Scientist: This site pairs a greasy, gently contoured helical surface with small residues, a few polar groups and an isolated acidic side chain. How does an antibody cover the grease without wasting the polar spots?

Colleague: Usually with aromatic side chains over the flat parts, and hydrogen bonds or opposite charges where the surface is polar. The target is a monooxygenase from Actinomycetes. Treat the structures and the binding effects alike as presumably reasonable guesses from a structure prediction model; none of it is measured.

Scientist: Here are the sequences, numbered straight along each chain.

Target: MTDNGITLIDAWELPEDRIEESIARWRERVGLIHAAPGFRDARLHRRLFPESRFGLVNVAHWDSIEARDEALANPSFTASAATATSYATVHGGWYEVAAEFLDAGTR

Starting antibody, HC variable domain then LC variable domain: VH: QVQLQQSGAELMKPGASVKISCKATGYTSTSRFMEWVKQRPGHGLEWIGEIFMEFDIIHYNEKFKGKATFTADKSSNTAYMQLSSLTSEDSAVYYCARPGKGESFGMGYWGQGTSVTVSS VL: DIKMTQSPSSMYASLGERVTITCKASQDISKRLNWFQQKPGKSPKTLIYRTDKLADGVPSRFSGSGSGQDYSLTISSLEYEDMGIYYCLQYHALPFTFGSGTKLEIK

The predicted pose of the binder on its target:
């Protein structure tokens, strides 16, 4: 039996000059949500090279979809949530761990 | 572990302003809402509003807009509530509270309360 | 604003008796309800969060239940230290609102 939770992965297509703004909005939004029960962690990745299709990739881990839904329904979070942006296209989905390797010598 | 230490009792004149502090100590962070609650004898508990110190995000109960003003000092993990234009209806015990383990919002930890008395 | 109707406003009960206190919300609050106990001269203390979850250090004789608009707090076997005033709080919508309280006394 594994308690791997669930993974949210969002890949963002957006203009280069909007990346810093989007990182700031993400920090504010996740700064509110990360205190919610069932949140595990989140990491926003900025592309290293302009040839990469996605300027930003978010990887977040939750105990369950229900835990995330409960967090997003909290009025303190939703009253302050940033509005969606029209300049970005987000390709997102939910995943579970299907396989993994961990270095047994480093834990 | 988490402790909320509030400033001491205040005896005030009508029309004055008072500023109440709430300092969080122990294992805690500025990434949680701090709640403010009013308790008058015979009137139960009323939610005044909340502040998220990290980003200065503030929500007021409409009933208290213009009466209460929230500020914070992140470096000292201290929230403040100022009450303006005091009247006898503002005489109450005021609490700060924060969520406990297992809930992102709630009042698992409470300050000891600050009594404000407005003279007649 | 969501109105919380708490019943009874006061009650007497005997040591060892099962005690039930209720709160009714004016709309569905999706289990976003906490219970508090307040003893004279003291701050409120959280007993139950999110309807049925026992707060740290709270005796197991306390339990909560409910859904939709109807919620209850139960003390399975009343002890002398349980005297005080009990409040519910909904956090489903801003502004957050409390019930009017139930004073519990031992006869």
């Amino acid at each position: 039996m594994t308690d791997n939770g669930i993974t949210l992965i969002d890949a963002w297509e957006l203009p280069e000059d909007r990346i810093e703004e989007s990182i700031a909005r993400w920090r504010e939004r996740v700064g509110l949500i990360h205190a919610a029960p069932g949140f595990r962690d989140a990491r926003l990745h900025r592309r290293l090279f302009p040839e990469s299709r996605f300027g930003l990739v978010n990887v977040a881990h939750w105990d369950s979809i229900e835990a995330r839904d409960e967090a997003l329904a909290n009025p303190s979070f939703t009253a302050s949530a940033a509005t969606a942006t029209s300049y970005a296209t987000v390709h997102g989905g939910w995943y579970e761990v299907a396989a993994e390797f961990l270095d047994a010598g480093t834990r | 572990q988490v402790q909320l230490q509030q400033s001491g009792a205040e005896l005030m004149k009508p029309g004055a302003s008072v500023k109440i502090s709430c300092k969080a100590t122990g294992y805690t962070s500025t990434s949680r809402f701090m709640e403010w609650v009013k308790q008058r004898p015979g009137h139960g508990l009323e939610w005044i509003g909340e502040i998220f110190m990290e980003f200065d995000i503030i929500h007021y109960n409409e009933k208290f807009k213009g009466k209460a003003t929230f500020t914070a000092d992140k470096s000292s993990n201290t929230a403040y509530m100022q009450l303006s234009s005091l009247t006898s209806e503002d005489s109450a015990v005021y609490y700060c509270a924060r969520p406990g383990k297992g809930e992102s919002f709630g009042m698992g930890y409470w300050g000891q309360g600050t009594s404000v008395t407005v003279s007649s | 604003d969501i109105k919380m109707t708490q019943s009874p406003s006061s009650m007497y009960a005997s040591l060892g008796e099962r005690v039930t206190i209720t709160c009714k919300a004016s709309q569905d609050i999706s289990k976003r309800l906490n219970w508090f106990q307040q003893k004279p001269g003291k701050s409120p203390k959280t007993l139950i969060y999110r309807t049925d979850k026992l707060a740290d250090g709270v005796p197991s004789r306390f339990s909560g239940s409910g859904s939709g608009q109807d919620y209850s707090l139960t003390i399975s076997s009343l002890e002398y230290e349980d005297m005080g005033i009990y409040y519910c709080l909904q956090y489903h919508a801003l502004p957050f609102t409390f019930g009017s309280g139930t004073k519990l006394e031992i006869k």

Colleague: In the starting model, HC Phe33, Phe52, Phe55 and Ile57 cover target Gly31 and Leu32 and their surroundings. HC Phe105 sits on target Asn74 and Ser76, while LC Arg32 and Arg50 form salt bridges with target Glu70. This is the first current lead.

Scientist: I only have budget for mutants that improve binding. Does HC Ser29Phe, in CDR-H1, qualify?

Colleague: It doesn't; predicted binding goes down sharply. Ser29 has no steady target contact, and the Phe29 mutant has no reliably modelled binding position. The contacts don't explain the loss, though a bulky aromatic may disturb the loop. The starting design stays the current lead.

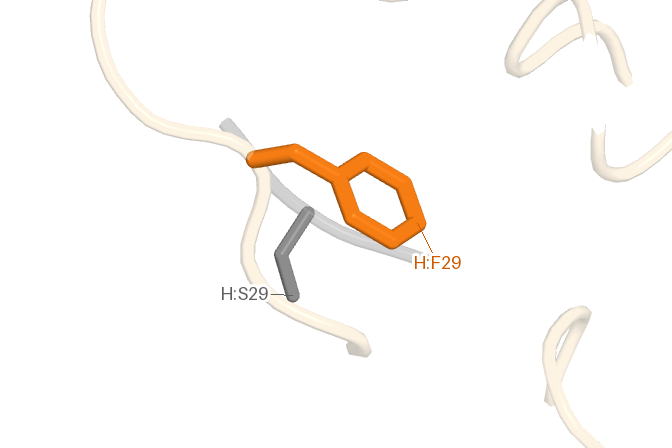
HC Ser29Phe, with the old side chain in gray and the new one in orange; no target residue, which would be blue, is close enough to be drawn. Dashes in these pictures mark polar contacts in a single prediction; the text counts only contacts that most of the models share.

Scientist: Describe the change in predicted affinity from HC Ser31Arg/LC Leu94Pro.

Colleague: Predicted affinity falls a long way. HC Ser31, in CDR-H1, only grazes target Gly31, His34 and Ala35, while LC Leu94, in CDR-L3, packs against target Pro75. The model can't settle the mutant on the target. Arginine's bulk and charge or the lost leucine could be responsible; the pair doesn't say which. The lead is unchanged.

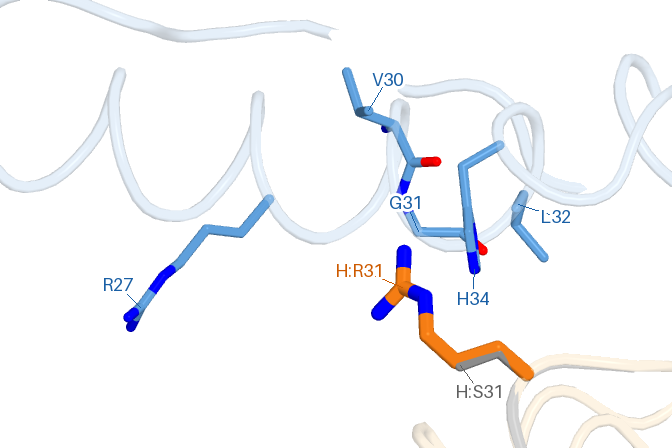
HC Ser31Arg laid onto the earlier pose, near target Arg27, Val30, Gly31, Leu32 and His34.

Scientist: Which way does HC Ile57Leu, in CDR-H2, shift affinity for the target?

Colleague: Neither direction; affinity is predicted to be about unchanged. Ile57 packs on target Leu32 and Ser80, and Leu57 does the same. The two side chains are similar in size and greasiness, which probably explains the tie. A tie doesn't displace the current lead, so Ile57 stays.

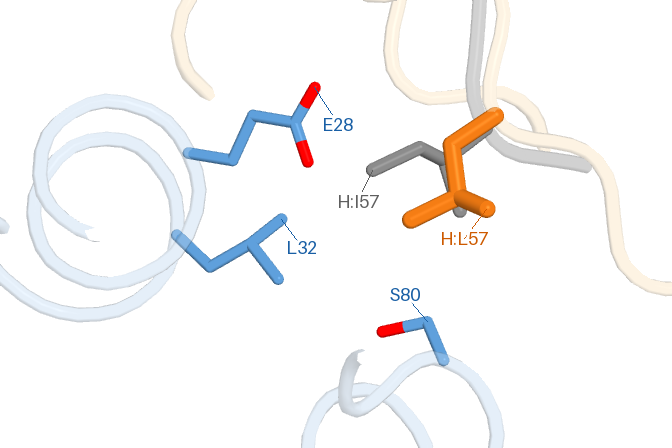
HC Ile57Leu beside target Glu28, Leu32 and Ser80.

Scientist: Does HC Ile57Val/Phe105Arg qualify for that budget?

Colleague: It doesn't; predicted binding drops heavily, with no dependable pose. The mutations touch two contacts: Ile57 on target Leu32 and Ser80, and Phe105, in CDR-H3, on target Asn74 and Ser76. Trading an aromatic ring for a charged chain looks the harsher change, but the pair can't prove it. The lead holds.

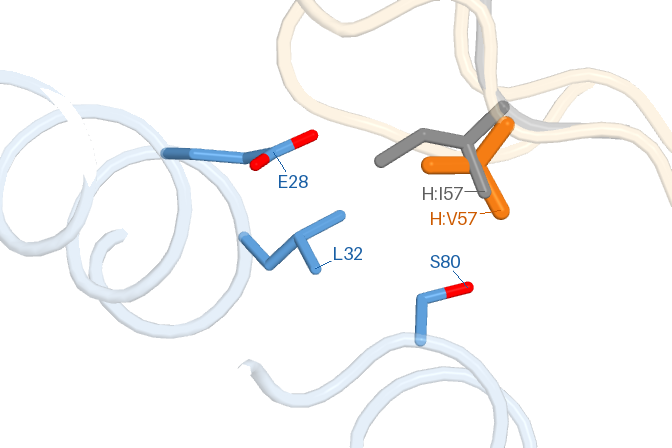
HC Ile57Val laid onto the earlier pose, beside target Glu28, Leu32 and Ser80.

Scientist: Describe what HC Phe105Ile alone does to predicted affinity.

Colleague: Predicted affinity falls steeply. Phe105 packs on target Asn74 and Ser76; with Ile105 the model finds no trustworthy pose. Isoleucine is still greasy, so the likely deficit is the broad aromatic face. Phe105 stays in the current lead.

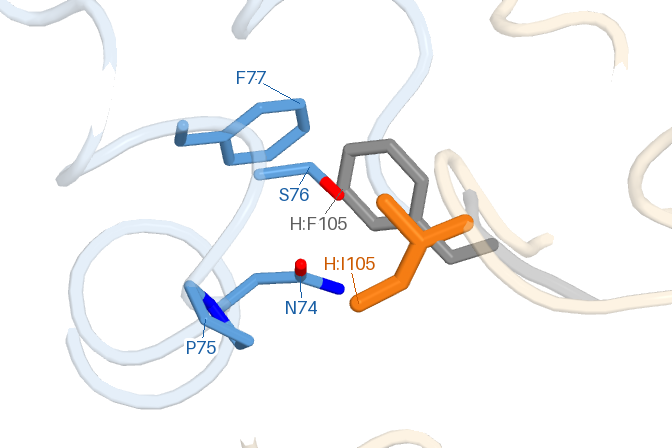
HC Phe105Ile laid onto the earlier pose, near target Asn74, Pro75, Ser76 and Phe77.

Scientist: Predict the direction for HC Ser31Gln/Arg32Val, side by side in CDR-H1.

Colleague: Upward; affinity is predicted to rise. Gln31 packs on target His34 and hydrogen-bonds to it, where Ser31 made only glancing contact. Val32 gives up Arg32's packing on target Ala35. Gln31's longer polar chain plausibly helps, but the two mutations aren't separated. This double mutant becomes the current lead.

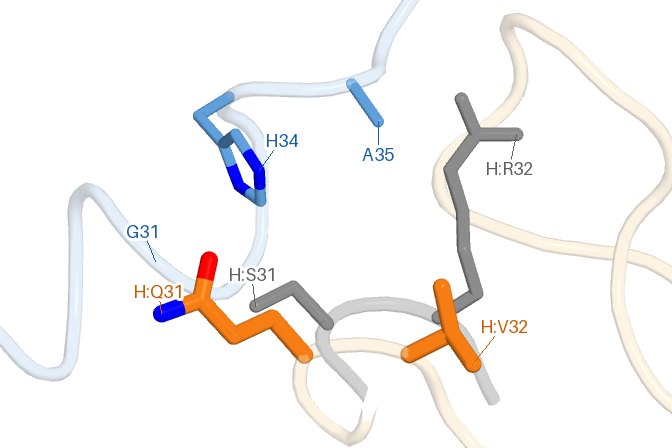
HC Ser31Gln/Arg32Val near target Gly31, His34 and Ala35.

Scientist: On that lead, does HC Glu103Phe, in CDR-H3, earn its place in the budget?

Colleague: It doesn't; predicted binding is flat. Glu103 shares a backbone-to-backbone hydrogen bond with target Ala35. Phe103 loses it and merely brushes target Ala35 and Pro37, and neighbouring HC Ser104 loses several hydrogen bonds to the target backbone. HC Ile57 gains packing on target Glu28, which may offset some of this. Glu103 stays.

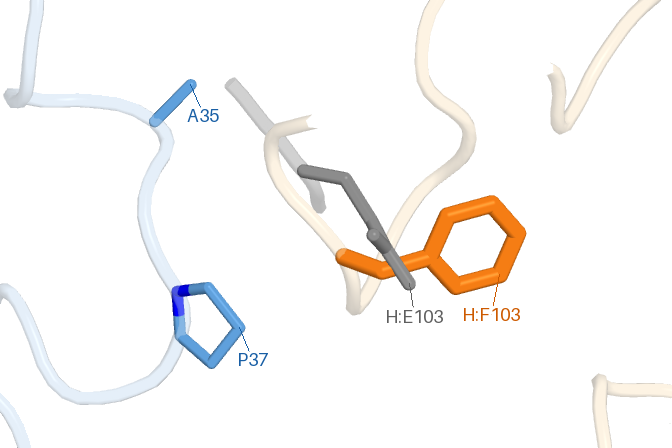
HC Glu103Phe beside target Ala35 and Pro37.

Scientist: Describe the predicted effect of HC His59Thr/Phe105Met.

Colleague: Predicted affinity falls severely. His59, in CDR-H2, packs on target Ser76, Ala79 and Ser80 and hydrogen-bonds to Ser80; Thr59 holds no steady contact. Met105 keeps target Asn74 but loses Ser76. Thr59 is probably too short to replace histidine's reach, though the blame can't be divided. The current lead stands.

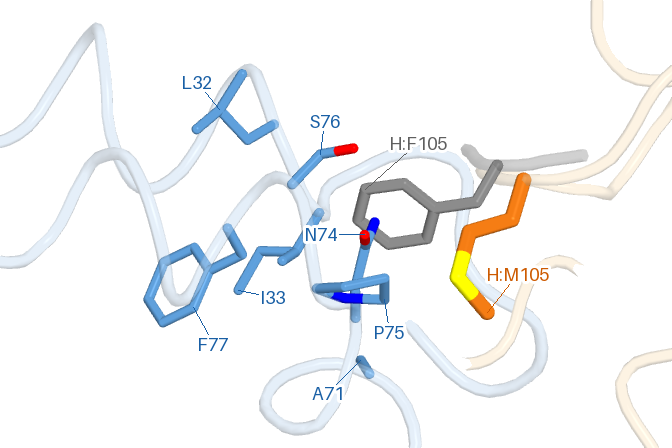
HC Phe105Met near target Leu32, Ile33, Ala71, Asn74, Pro75, Ser76 and Phe77.

Scientist: Which direction for HC Ser104Thr/Phe105Leu?

Colleague: Downward; affinity likely drops by a large margin. The Ser104 side chain hydrogen-bonds to the backbone of target Leu32, Ile33, Ala35 and Ala36, and Phe105 packs on target Asn74 and Ser76. The mutant has no convincing pose. Added bulk at 104 and a lost ring at 105 are both candidates. Neither mutation is kept.

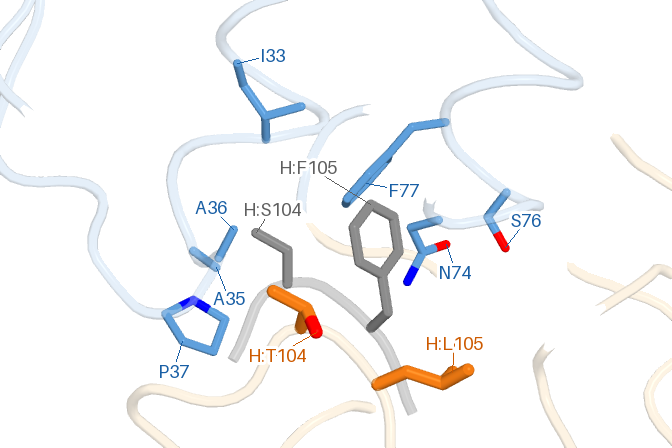
HC Ser104Thr/Phe105Leu near target Ile33, Ala35, Ala36, Pro37, Asn74, Ser76 and Phe77.

Scientist: HC Phe105Ile again, now on the newer lead. Does it qualify?

Colleague: It doesn't; predicted binding again goes down by a lot. This time there is a pose to inspect: Ile105 only skims target Asn74 and no longer packs on Ser76. HC His59 also loses packing on target Ser80. Again, the missing aromatic surface is the simplest inference. Phe105 remains.

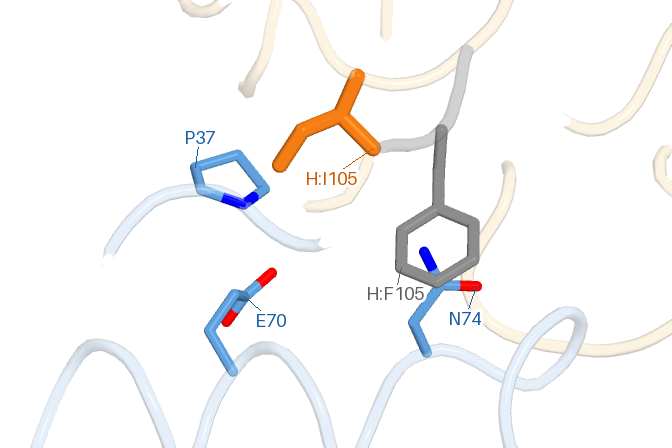
HC Phe105Ile, with the old antibody laid onto the new pose, near target Pro37, Glu70 and Asn74.

Scientist: Describe the change in predicted affinity from HC Gln31Tyr.

Colleague: Predicted affinity rises. Gln31 packs on target His34 and hydrogen-bonds to it; Tyr31 gives up that hydrogen bond but packs on both Gly31 and His34 of the target. A larger aromatic surface probably suits this spot better. Tyr31 enters the current lead, alongside Val32.

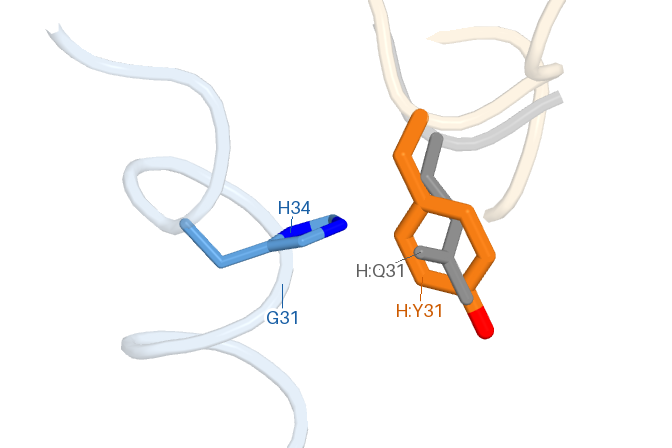
HC Gln31Tyr beside target Gly31 and His34.

Scientist: Predict the direction for HC Phe55Tyr/LC Arg32Asn.

Colleague: Downward, and far; the model has no secure pose for this mutant. HC Phe55, in CDR-H2, packs on target Glu28 and Gly31. LC Arg32, in CDR-L1, has a salt bridge with target Glu70, which neutral asparagine can't make. That is a plausible cause of the predicted loss, but Phe55Tyr isn't cleared. The lead keeps both original residues.

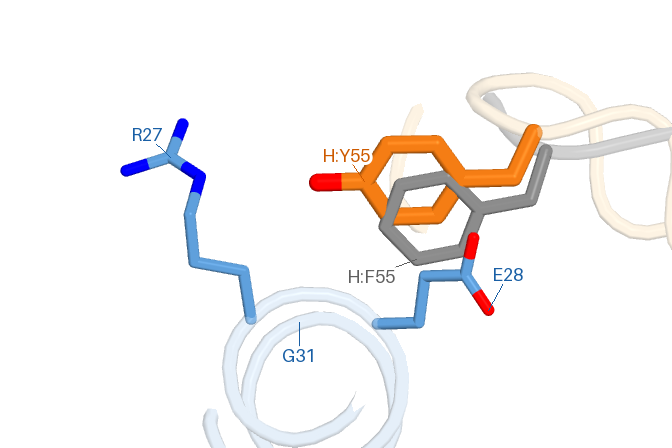
HC Phe55Tyr near target Arg27, Glu28 and Gly31.

Scientist: Would HC Phe52Leu/LC Leu94Tyr be worth the budget?

Colleague: It wouldn't; predicted binding goes down greatly, again without a pose to rely on. HC Phe52 packs on target Leu32, and LC Leu94 on target Pro75. Leucine at HC 52 offers less flat surface, and tyrosine at LC 94 is bulkier; either could hurt. The current lead is untouched.

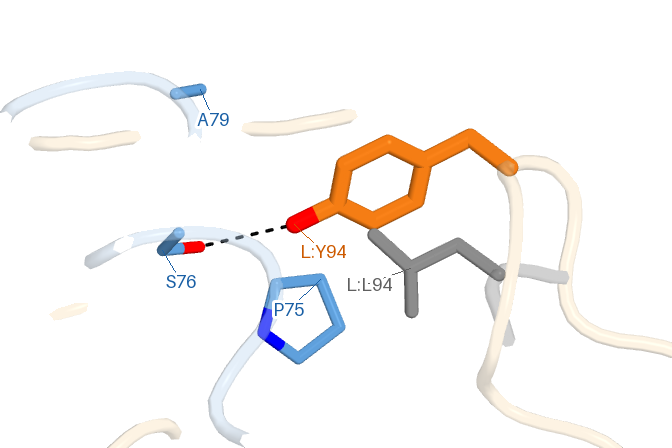
LC Leu94Tyr near target Pro75, Ser76 and Ala79.

Scientist: Describe the predicted effect of HC Glu103Met/Ser104Gly.

Colleague: Predicted affinity rises. Oddly, the contacts don't explain it: Met103 touches target Ala35 and Pro37 as lightly as Glu103, and Gly104 has only faint contact where Ser104 packs on target Ala35 and Ala36. Less bulk at 104 may ease the fit, but the mutations come together. Both join the current lead.

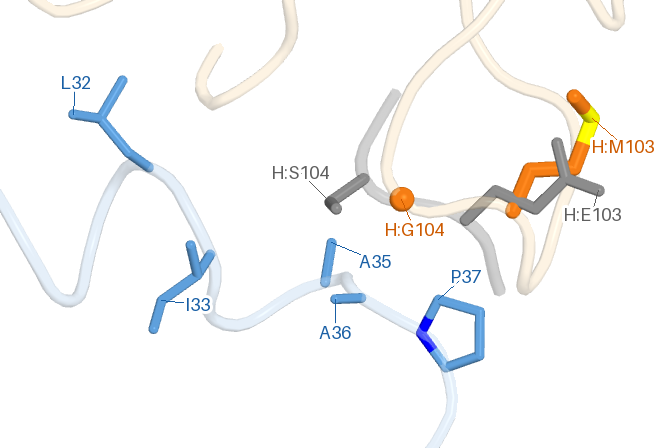
HC Glu103Met/Ser104Gly near target Leu32, Ile33, Ala35, Ala36 and Pro37.

Scientist: Which way does HC Tyr31Ser/LC Ala93Ile move affinity?

Colleague: Downward; affinity is predicted to drop, though less drastically than in the worst mutants. Ser31 only brushes target Gly31 and His34, where Tyr31 packs on both. LC Ile93, in CDR-L3, touches target Pro75 as lightly as Ala93. The lost tyrosine surface is the likelier cause, not a proven one. Tyr31 stays.

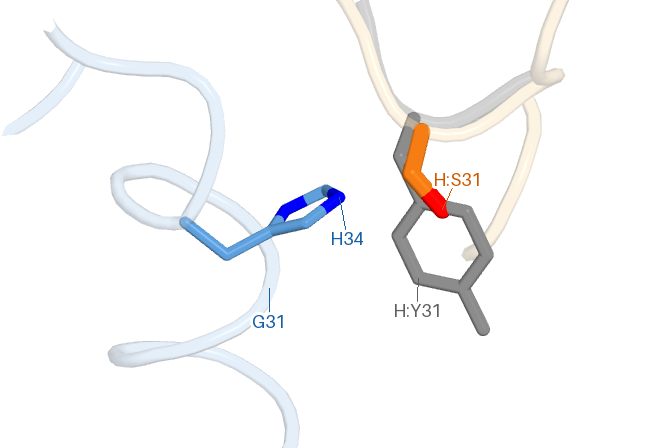
HC Tyr31Ser beside target Gly31 and His34.

Scientist: Does HC Gly104Glu qualify?

Colleague: It doesn't; predicted binding falls by a wide margin, and the pose is unreliable. Gly104 lies lightly against target Ala35, Ala36 and Pro37. A large charged side chain is probably a poor match for these small, nonpolar neighbours. Gly104 stays in the current lead.

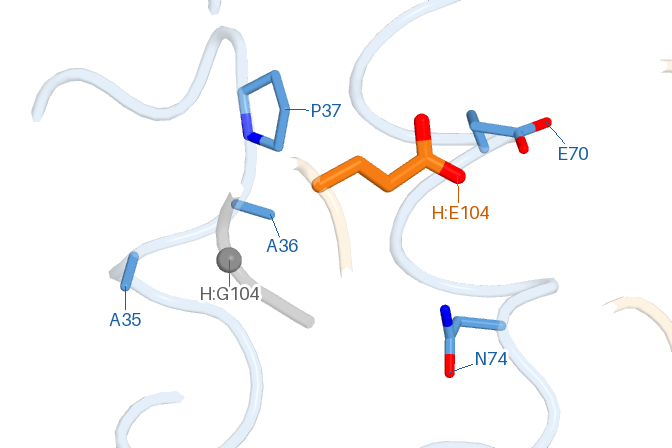
HC Gly104Glu laid onto the earlier pose, near target Ala35, Ala36, Pro37, Glu70 and Asn74.

Scientist: Describe what HC Phe55Arg does to predicted affinity. Target Glu28 is right there.

Colleague: Predicted affinity falls heavily, even though Arg55 does form a salt bridge with target Glu28. It loses Phe55's packing on target Gly31 and comes close to target Arg25, a like charge. The new attraction probably doesn't repay those costs. Phe55 stays.

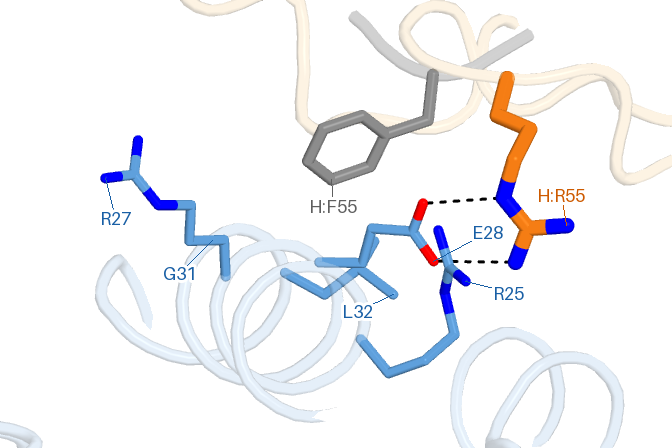
HC Phe55Arg near target Arg25, Arg27, Glu28, Gly31 and Leu32.

Scientist: So which design is the overall best, and what does it carry?

Colleague: The lead with HC Ser31Tyr, Arg32Val, Glu103Met and Ser104Gly, counted from the start. Its LC is unchanged, and its predicted binding is far better than the starting design's.

Final antibody, HC variable domain then LC variable domain: VH: QVQLQQSGAELMKPGASVKISCKATGYTSTYVFMEWVKQRPGHGLEWIGEIFMEFDIIHYNEKFKGKATFTADKSSNTAYMQLSSLTSEDSAVYYCARPGKGMGFGMGYWGQGTSVTVSS VL: DIKMTQSPSSMYASLGERVTITCKASQDISKRLNWFQQKPGKSPKTLIYRTDKLADGVPSRFSGSGSGQDYSLTISSLEYEDMGIYYCLQYHALPFTFGSGTKLEIK

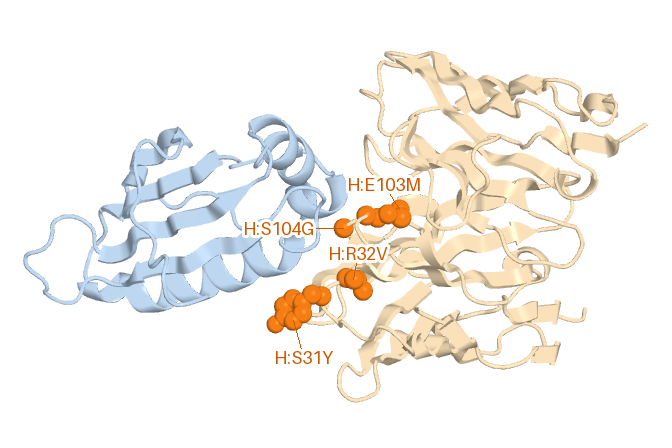
The whole final complex, with the target in pale blue, the antibody in pale orange and the side chains that differ from the start as orange spheres.

Scientist: What does this target want from a binder?

Colleague: The predictions favor an aromatic HC surface. Keep phenylalanine at HC 105, over target Asn74 and Ser76: isoleucine alone fails twice, and arginine, methionine and leucine fail in combinations. Keep Phe55 too; arginine fails there despite its salt bridge, while tyrosine is tested only alongside an LC change. Tyrosine looks best at HC 31, against target Gly31 and His34.

Scientist: And the less demanding positions?

Colleague: HC 57 accepts isoleucine or leucine over target Leu32; valine is unresolved. HC 103 seems tolerant, and HC 104 favors something small, with glutamate clearly disfavored. Avoid phenylalanine at HC 29. Keeping HC Phe52 and His59, and LC Arg32 and Leu94, is prudent, but their replacements are tested only in pairs. HC Phe33 and Glu50, and LC Arg50 and Phe96, also make contacts in the final model, yet no mutation tests them.